# Nanobody variants against a Myroides HPt domain

The target is an HPt domain-containing protein from Myroides, and the sequence used here may be a single domain of it. The binding site lies on helices, where nonpolar side chains are bordered by acidic ones.

Target sequence: MALHYDLGPILQTYNDDQALVNAGLIVFVEESKDLVKKIKIGINEKNYDDVAESMNILMPSLEFLGMEQAIEEASLIEEWAKEKGKTKAVKETFKIFKERVKRARKEIQKDFSL

Starting nanobody (VHH): QVQLVESGGGLVQAGGSLRLSCAASGFTYPVLFMGWYRQAPGKQRELVAAINVLRKTNYADFVKGRFTISRGNAKNTVYLQMNSLSVEDTAVYYCATLGRPEDEPGVSPYWGQGTQVTVSS

The predicted pose of the binder on its target:
């Protein structure tokens, strides 16, 4: 079992559909770094709409990959953006989230030779 | 409730064109993936074309530049423009999505009922 993601439910049901599985993986692998960067900039600039929009695109990938802890962190960041919070209030959560997404991306790239 | 509504199939002569459409509803976020699969009699279902939430596309090798997948401006609508059709393209074409439904947690694949494409020689 992978350390930073869980495809178990998807693979148990849809293992024979490699194109579908690869499509979900590729969105995360190719786009998560840039989306996380946009979220970081949005937090620093208090651009709450950019944070919410970038997370809205990223969240389905986190769910597809079974990243429960990242989903929780993402939800906290979304709520911070909705409430128009202070940067200090979300900075540690974002730091943990960024590292978790990075580690998942690298693990997936290694596991699927991407 | 998730619904995928396909349209645009039919009978066409070889060398002709068809445009398939699929509208998906009942999802919370933009879907990760929208695609077209096809299944000819006696064959396994196979991917034809896919487009992700960022509009990046993927095509099966047999497409050979003849088909174009695109995502509409409306949420979760996908089109497949099929040109230079041949008898070998005859199949039921299925819309598929990978998304999170509004009424339950988790991301899952969903399939339309299919639309028949028949190419006569």
């Amino acid at each position: 079992m992978a350390l930073h993601y869980d495809l178990g439910p998807i693979l148990q049901t849809y293992n024979d559909d490699q194109a579908l599985v690869n499509a979900g993986l590729i969105v995360f692998v190719e786009e998560s770094k840039d989306l996380v960067k946009k979220i970081k900039i949005g937090i620093n600039e208090k651009n709450y709409d950019d944070v919410a929009e970038s997370m809205n695109i990223l969240m389905p990938s986190l769910e597809f990959l079974g990243m429960e802890q990242a989903i929780e962190e993402a939800s906290l960041i979304e709520e911070w953006a909705k409430e128009k919070g202070k940067t200090k209030a979300v900075k540690e959560t974002f730091k943990i989230f960024k590292e978790r997404v990075k580690r998942a991306r690298k693990e997936i790239q290694k596991d699927f030779s991407l | 409730q998730v619904q995928l509504v396909e349209s645009g199939g039919g009978l066409v002569q070889a060398g002709g064109s068809l445009r398939l459409s699929c509208a998906a509803s009942g999802f919370t976020y933009p879907v990760l993936f929208m695609g077209w699969y096809r299944q000819a009699p006696g064959k396994q279902r196979e991917l034809v074309a896919a487009i992700n939430v960022l509009r990046k596309t993927n095509y099966a090798d047999f497409v050979k530049g003849r088909f174009t997948i695109s995502r509409g401006n409306a949420k979760n609508t996908v089109y497949l423009q099929m040109n230079s059709l041949s008898v070998e393209d005859t199949a039921v074409y299925y819309c598929a999505t990978l998304g999170r439904p509004e009424d339950e947690p988790g991301v899952s694949p969903y399939w339309g009922q299919g639309t028949q494409v028949t190419v006569s020689s």

All structures and outcomes below are computed, not measured, and reflect an assessment of the predicted interface. Numbering is sequential along each chain and follows no antibody scheme. Each candidate is built from and compared with the parent sequence, the best design up to that point.

## CDR3 and the neighbouring loops

The P109N variant is predicted to be a weaker binder than the parent sequence. Binder P109, in CDR3, rests against target Y14 and L20, whereas the asparagine variant cannot be placed reliably on the target. A flexible, polar residue probably suits this nonpolar contact less well than the proline ring.

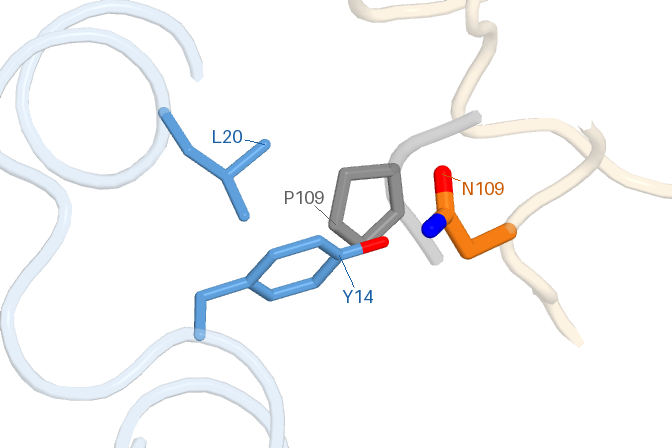
P109N beside target Y14 and L20, with the old side chain in gray, the new one in orange and target residues in blue. Each close-up shows one of several predicted models, with close polar atoms joined by dashes; the text follows the consensus of the predictions, so the two can differ.

Variant V107L behaves in the model as a compromised binder. Binder V107, in CDR3, sits against target P60, E63 and F64, and with leucine the binding mode becomes uncertain. Both side chains are hydrophobic, so shape is the likely cause: leucine is longer and branches farther from the backbone.

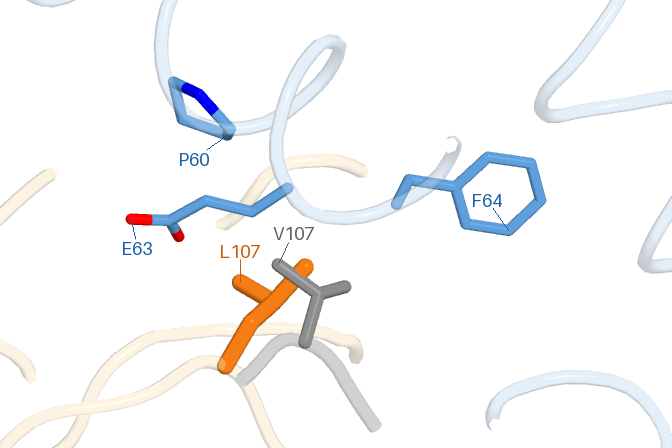
V107L with target P60, E63 and F64.

With Y29I + V107I, the nanobody is expected to grip the target about the same, and the parent sequence is kept. In CDR1, Y29 lies against target N56, M59 and P60, while I29 finds no lasting partner. Binder I107 preserves valine's contacts with target P60, E63 and F64. This suggests that position 107 accepts side chains branched next to the backbone, although the two mutations could offset each other.

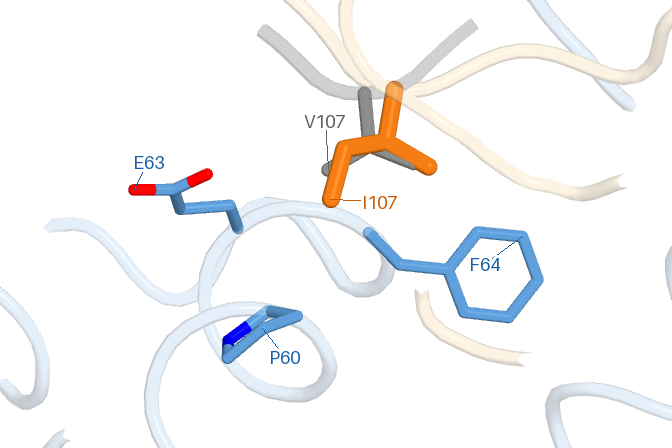
V107I with target P60, E63 and F64.

The L54V + R100D variant is predicted to bind far more weakly. In the parent sequence, L54 of CDR2 touches target E31, and R100 of CDR3 forms a salt bridge with target E63. The candidate yields no dependable complex. Aspartate would put a negative charge where a positive one pairs with glutamate, a plausible penalty that cannot be separated from that of L54V.

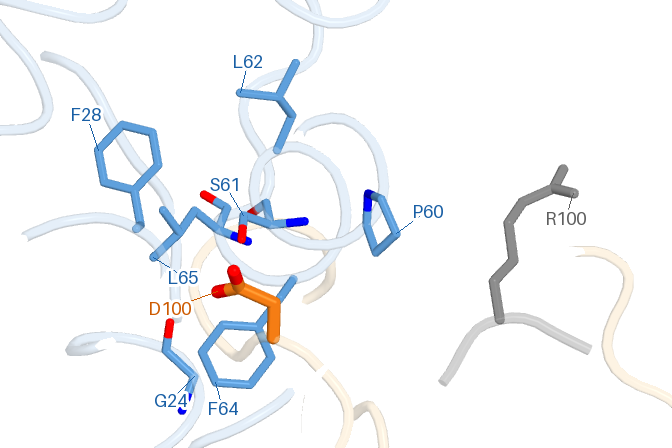
R100D, laid onto the parent's pose, with target residues including F28, P60, S61 and F64.

## The surface around target L20 and F64

Variant L98D is modelled as a severely compromised binder. Binder L98, in CDR3, nestles against target L20 and F64, and the aspartate variant has no well-defined placement. Burying a carboxylate against these nonpolar side chains would strip away its water without supplying a partner, which likely explains the loss.

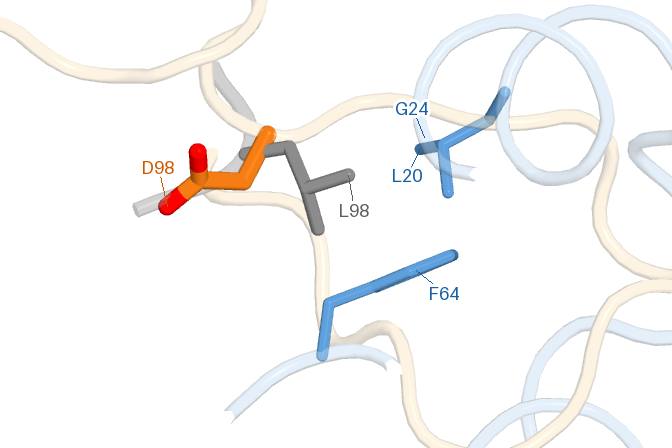
L98D, laid onto the parent's pose, with target L20, G24 and F64.

With L54N + L98Q, the predicted grip is far worse. Polar amides replace the leucine that meets target E31 and the one that meets target L20 and F64, and no reliable arrangement emerges. The result fits a need for nonpolar character at binder position 98, though L54N may also contribute.

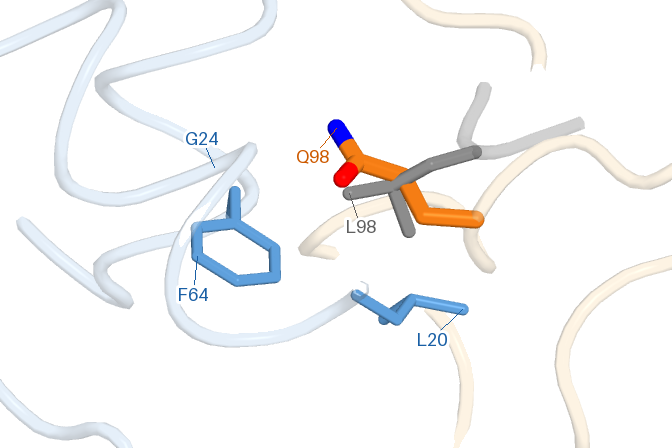
L98Q, laid onto the parent's pose, with target L20, G24 and F64.

The L32M variant is predicted to be a far stronger binder and becomes the parent sequence. In CDR1, L32 contacts target V27 and F64; methionine keeps both and also reaches G24, P60 and S61. Elsewhere, binder F33 gains contact with target V27, and binder V53 with target I57. The flexible, unbranched methionine seems to fill the space beside the target's small G24 better than leucine does.

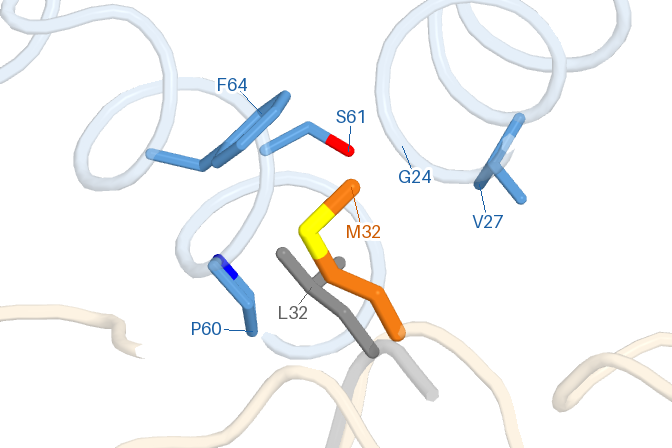
L32M with target G24, V27, P60, S61 and F64.

## The margins of CDR1 and CDR3

Variant P30M behaves computationally as a much poorer binder. Binder P30, in CDR1, only grazes target N56 and P60, and methionine makes no persistent contact, although binder S108 now meets target Y14. The contacts do not explain so large a drop; the loop may accommodate a long side chain poorly here.

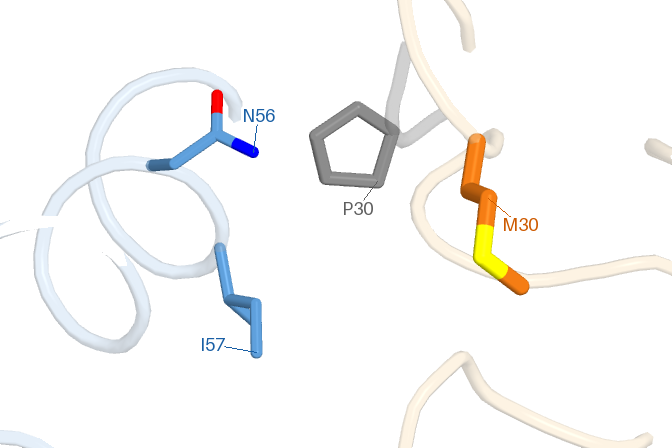
P30M with target N56 and I57.

With Y110D, the nanobody is predicted to hold the target far less well. Binder Y110, at the end of CDR3, merely brushes target L20, yet the variant cannot be docked with confidence. The tyrosine may support the loop's shape, or an added negative charge may be unfavorable near this acidic site.

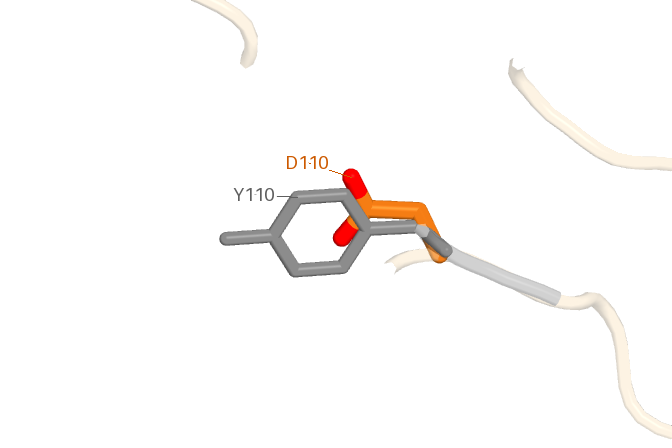
Y110D, laid onto the parent's pose, with no target residue close enough to be drawn.

The Y29F + L98S variant is computed to be a far weaker binder. Binder Y29 only lightly touches target N56 in this parent, while binder L98 lies against target L20 and F64. The candidate's position on the target is unresolved. Loss of the leucine is the likelier cause, given the other polar substitutions there, but Y29F is not tested alone.

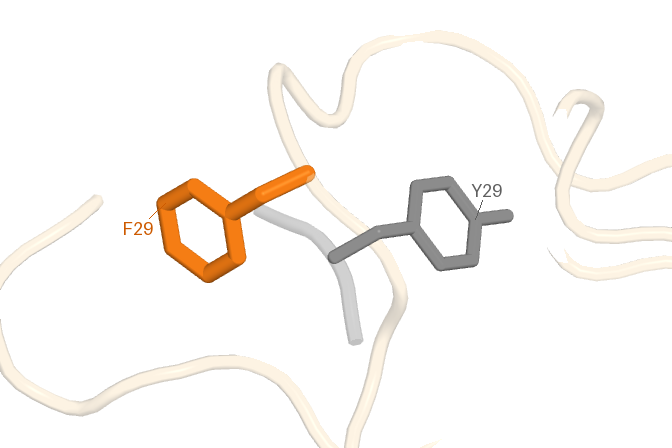
Y29F, with no target residue close enough to be drawn.

## The acidic edge and the adjoining nonpolar surface

Variant K56Q + R100D behaves in the prediction as a badly compromised binder. The parent sequence has salt bridges from K56, in CDR2, to target E30 and from R100 to target E63. The mutations neutralize one charge and reverse the other, and no convincing complex results. Poorer charge complementarity is a reasonable explanation, with each mutation's share unknown.

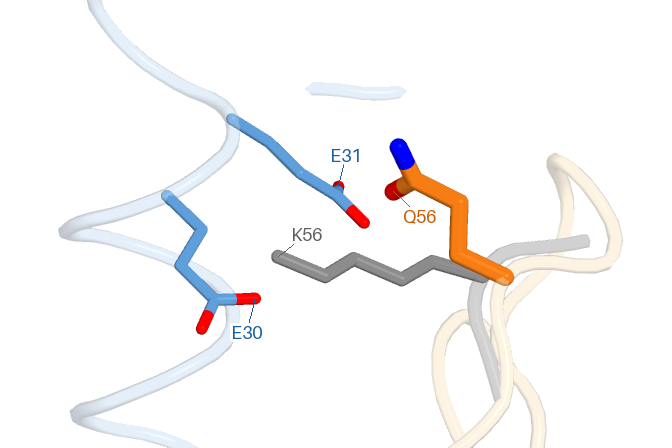
K56Q, laid onto the parent's pose, with target E30 and E31.

With P30L + L98P, the modelled grip is far worse. Binder P30 skims target N56 and P60, and binder L98 covers target L20 and F64, but the variant has no trustworthy pose. Proline at 98 would shorten the nonpolar reach and could distort the CDR3 backbone, while leucine at 30 may share methionine's difficulty.

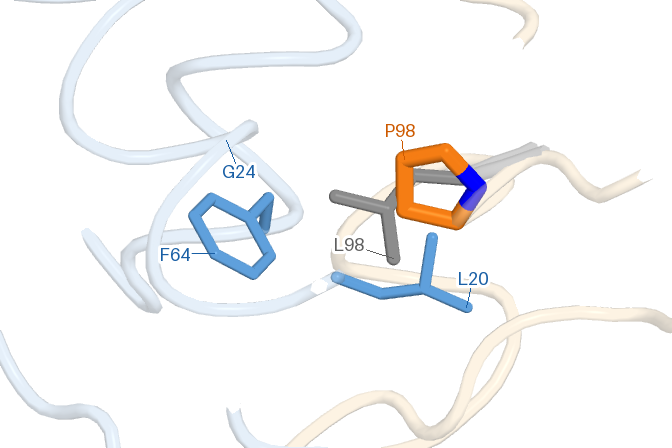
L98P, laid onto the parent's pose, with target L20, G24 and F64.

The N52T + K56R variant is predicted to be a stronger binder, and both CDR2 mutations join L32M in the parent sequence. Threonine keeps asparagine's hydrogen bond to target E31 and also presses against that residue. Arginine exchanges lysine's salt bridge to target E30 for bridges to E31 and D34, lies along E31 and hydrogen bonds to the E30 backbone. Its broad guanidinium group appears well matched to clustered acids, although neither mutation can be credited alone.

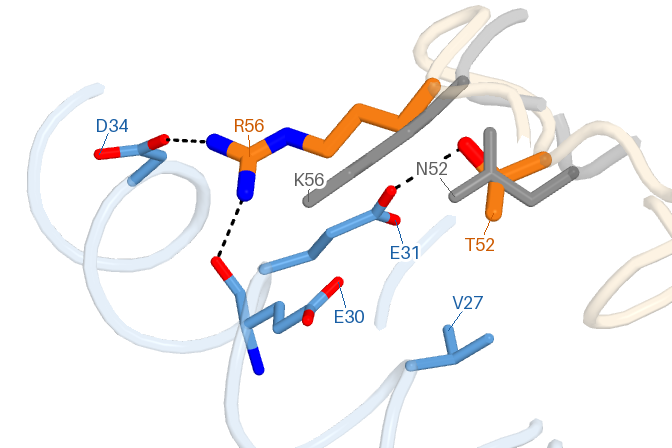
K56R and N52T with target V27, E30, E31 and D34.

Variant A96Q is modelled as a greatly weakened binder. Binder A96, at the base of CDR3, sits against target L20, which glutamine hardly touches. The pose shifts: binder Y29 trades target M59 and P60 for E53, and binder M32 loses target G24 while gaining E31 and L35. The larger, polar side chain probably does not fit and displaces the nanobody.

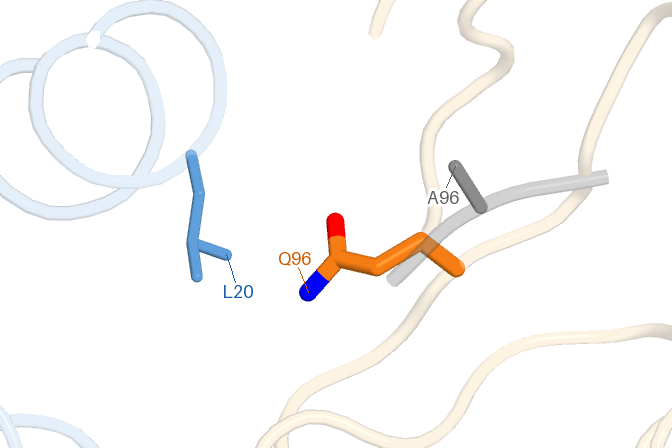
A96Q with target L20.

With T52M + V107F, the nanobody is expected to grip far less tightly. Methionine spreads over target I26, V27, E30 and E31 but gives up the hydrogen bond from position 52, and phenylalanine retains target P60 while losing E63 and F64. The binder's L54 backbone gains a hydrogen bond to target E31, and its S108 and P109 gain contact with target Y14. However, binder Y29 leaves target N56, and framework R45 loses its salt bridge to target D16. The new contacts apparently fail to compensate, and either mutation could be responsible.

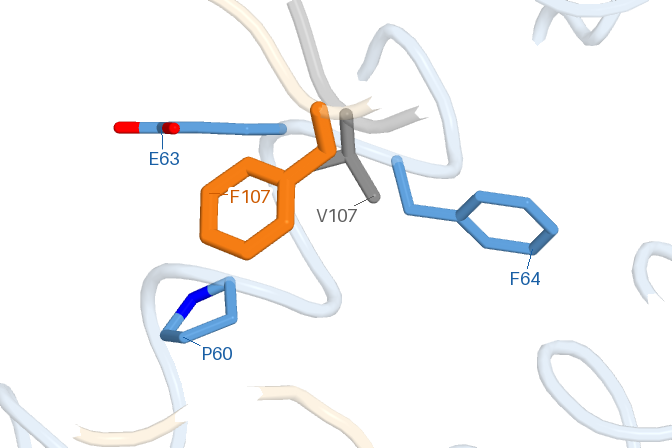
V107F with target P60, E63 and F64.

## CDR1 and the flank of CDR3

The F33R variant is predicted to be a far weaker binder. Binder F33, in CDR1, lies across target L20, A23 and V27, and the arginine variant settles into no clear binding mode. Although the wider site is acidic, this patch is nonpolar and probably offers a buried positive charge little in return.

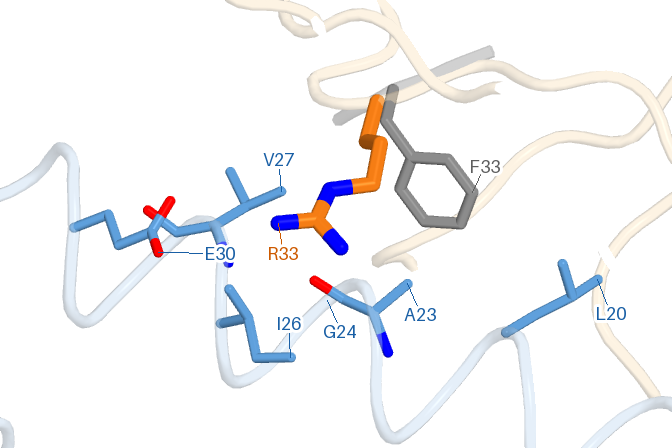
F33R, laid onto the parent's pose, with target L20, A23, G24, I26, V27 and E30.

Variant G106E + Y110R behaves in the model as a poorer binder. In CDR3, G106 grazes target E63, whereas glutamate has no stable contact; arginine at 110, like tyrosine, only brushes target L20. Binder R45 also loses its packing against target D16. Repulsion between the new glutamate and target E63 is possible, but these marginal contacts do not settle the cause.

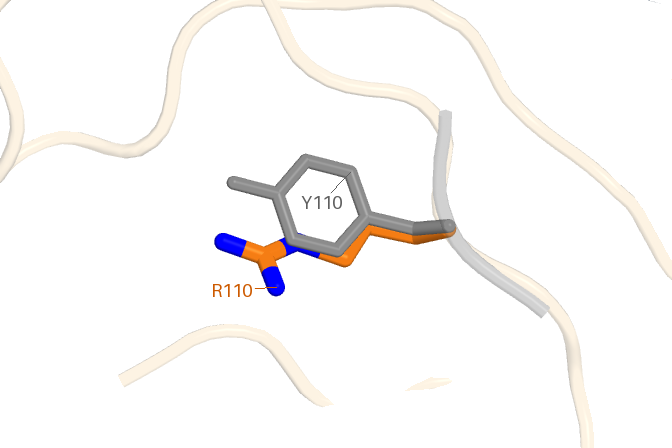
Y110R, with no target residue close enough to be drawn.

With P30S, the nanobody is predicted to grip the target better, and the mutation is carried forward. Binder P30 rests against target N56 in this parent, and serine turns that contact into a hydrogen bond. Binder T52 also gains contact with target V27. A small hydroxyl-bearing residue seems to suit the polar asparagine in a way that the long methionine does not.

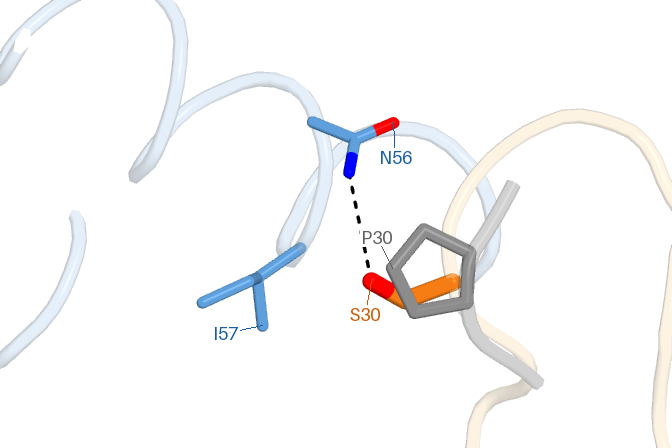
P30S with target N56 and I57.

## The interface as a whole

The highest-ranked design carries P30S + L32M + N52T + K56R. It is predicted to bind far better than the starting nanobody, and its interface is modelled with confidence.

Final sequence: QVQLVESGGGLVQAGGSLRLSCAASGFTYSVMFMGWYRQAPGKQRELVAAITVLRRTNYADFVKGRFTISRGNAKNTVYLQMNSLSVEDTAVYYCATLGRPEDEPGVSPYWGQGTQVTVSS

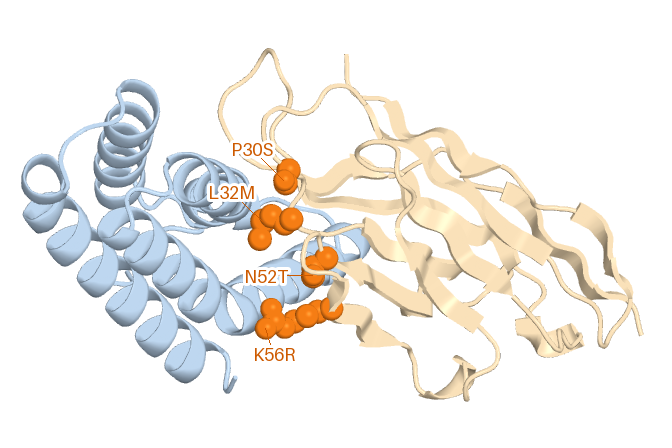
The final complex, with the target in pale blue, the binder in pale orange and side chains that differ from the start as orange spheres.

The predictions favor a closely fitted nonpolar core. Binder M32 reaches target G24, P60, S61 and F64, binder F33 covers target L20, A23 and V27, and binder L98 spans target L20 and F64. Beside them, a small alanine at 96 and a proline at 109 suit the target's L20. Position 107 favors valine, with isoleucine apparently tolerated.

Around that core, the predictions favor positive charges facing the acids: binder R56 with target E31 and D34, and binder R100 with target E63. Small hydrogen-bonding residues complete the rim, with binder S30 meeting target N56 and binder T52 meeting target E31. The evidence for positions 52, 56 and 100 comes only from paired mutations. Framework Y37, R45 and W111 also contact the target around D16, D17 and L20, but are not varied.

The predictions disfavor polar or charged residues at binder positions 33, 96, 98 and 109, leucine and probably phenylalanine at 107, and long side chains at 30. Every candidate that adds an acid to CDR3 also ranks lower. Overall, they favor a binder that matches the shape of the nonpolar surface and keeps its positive charges at the acidic border.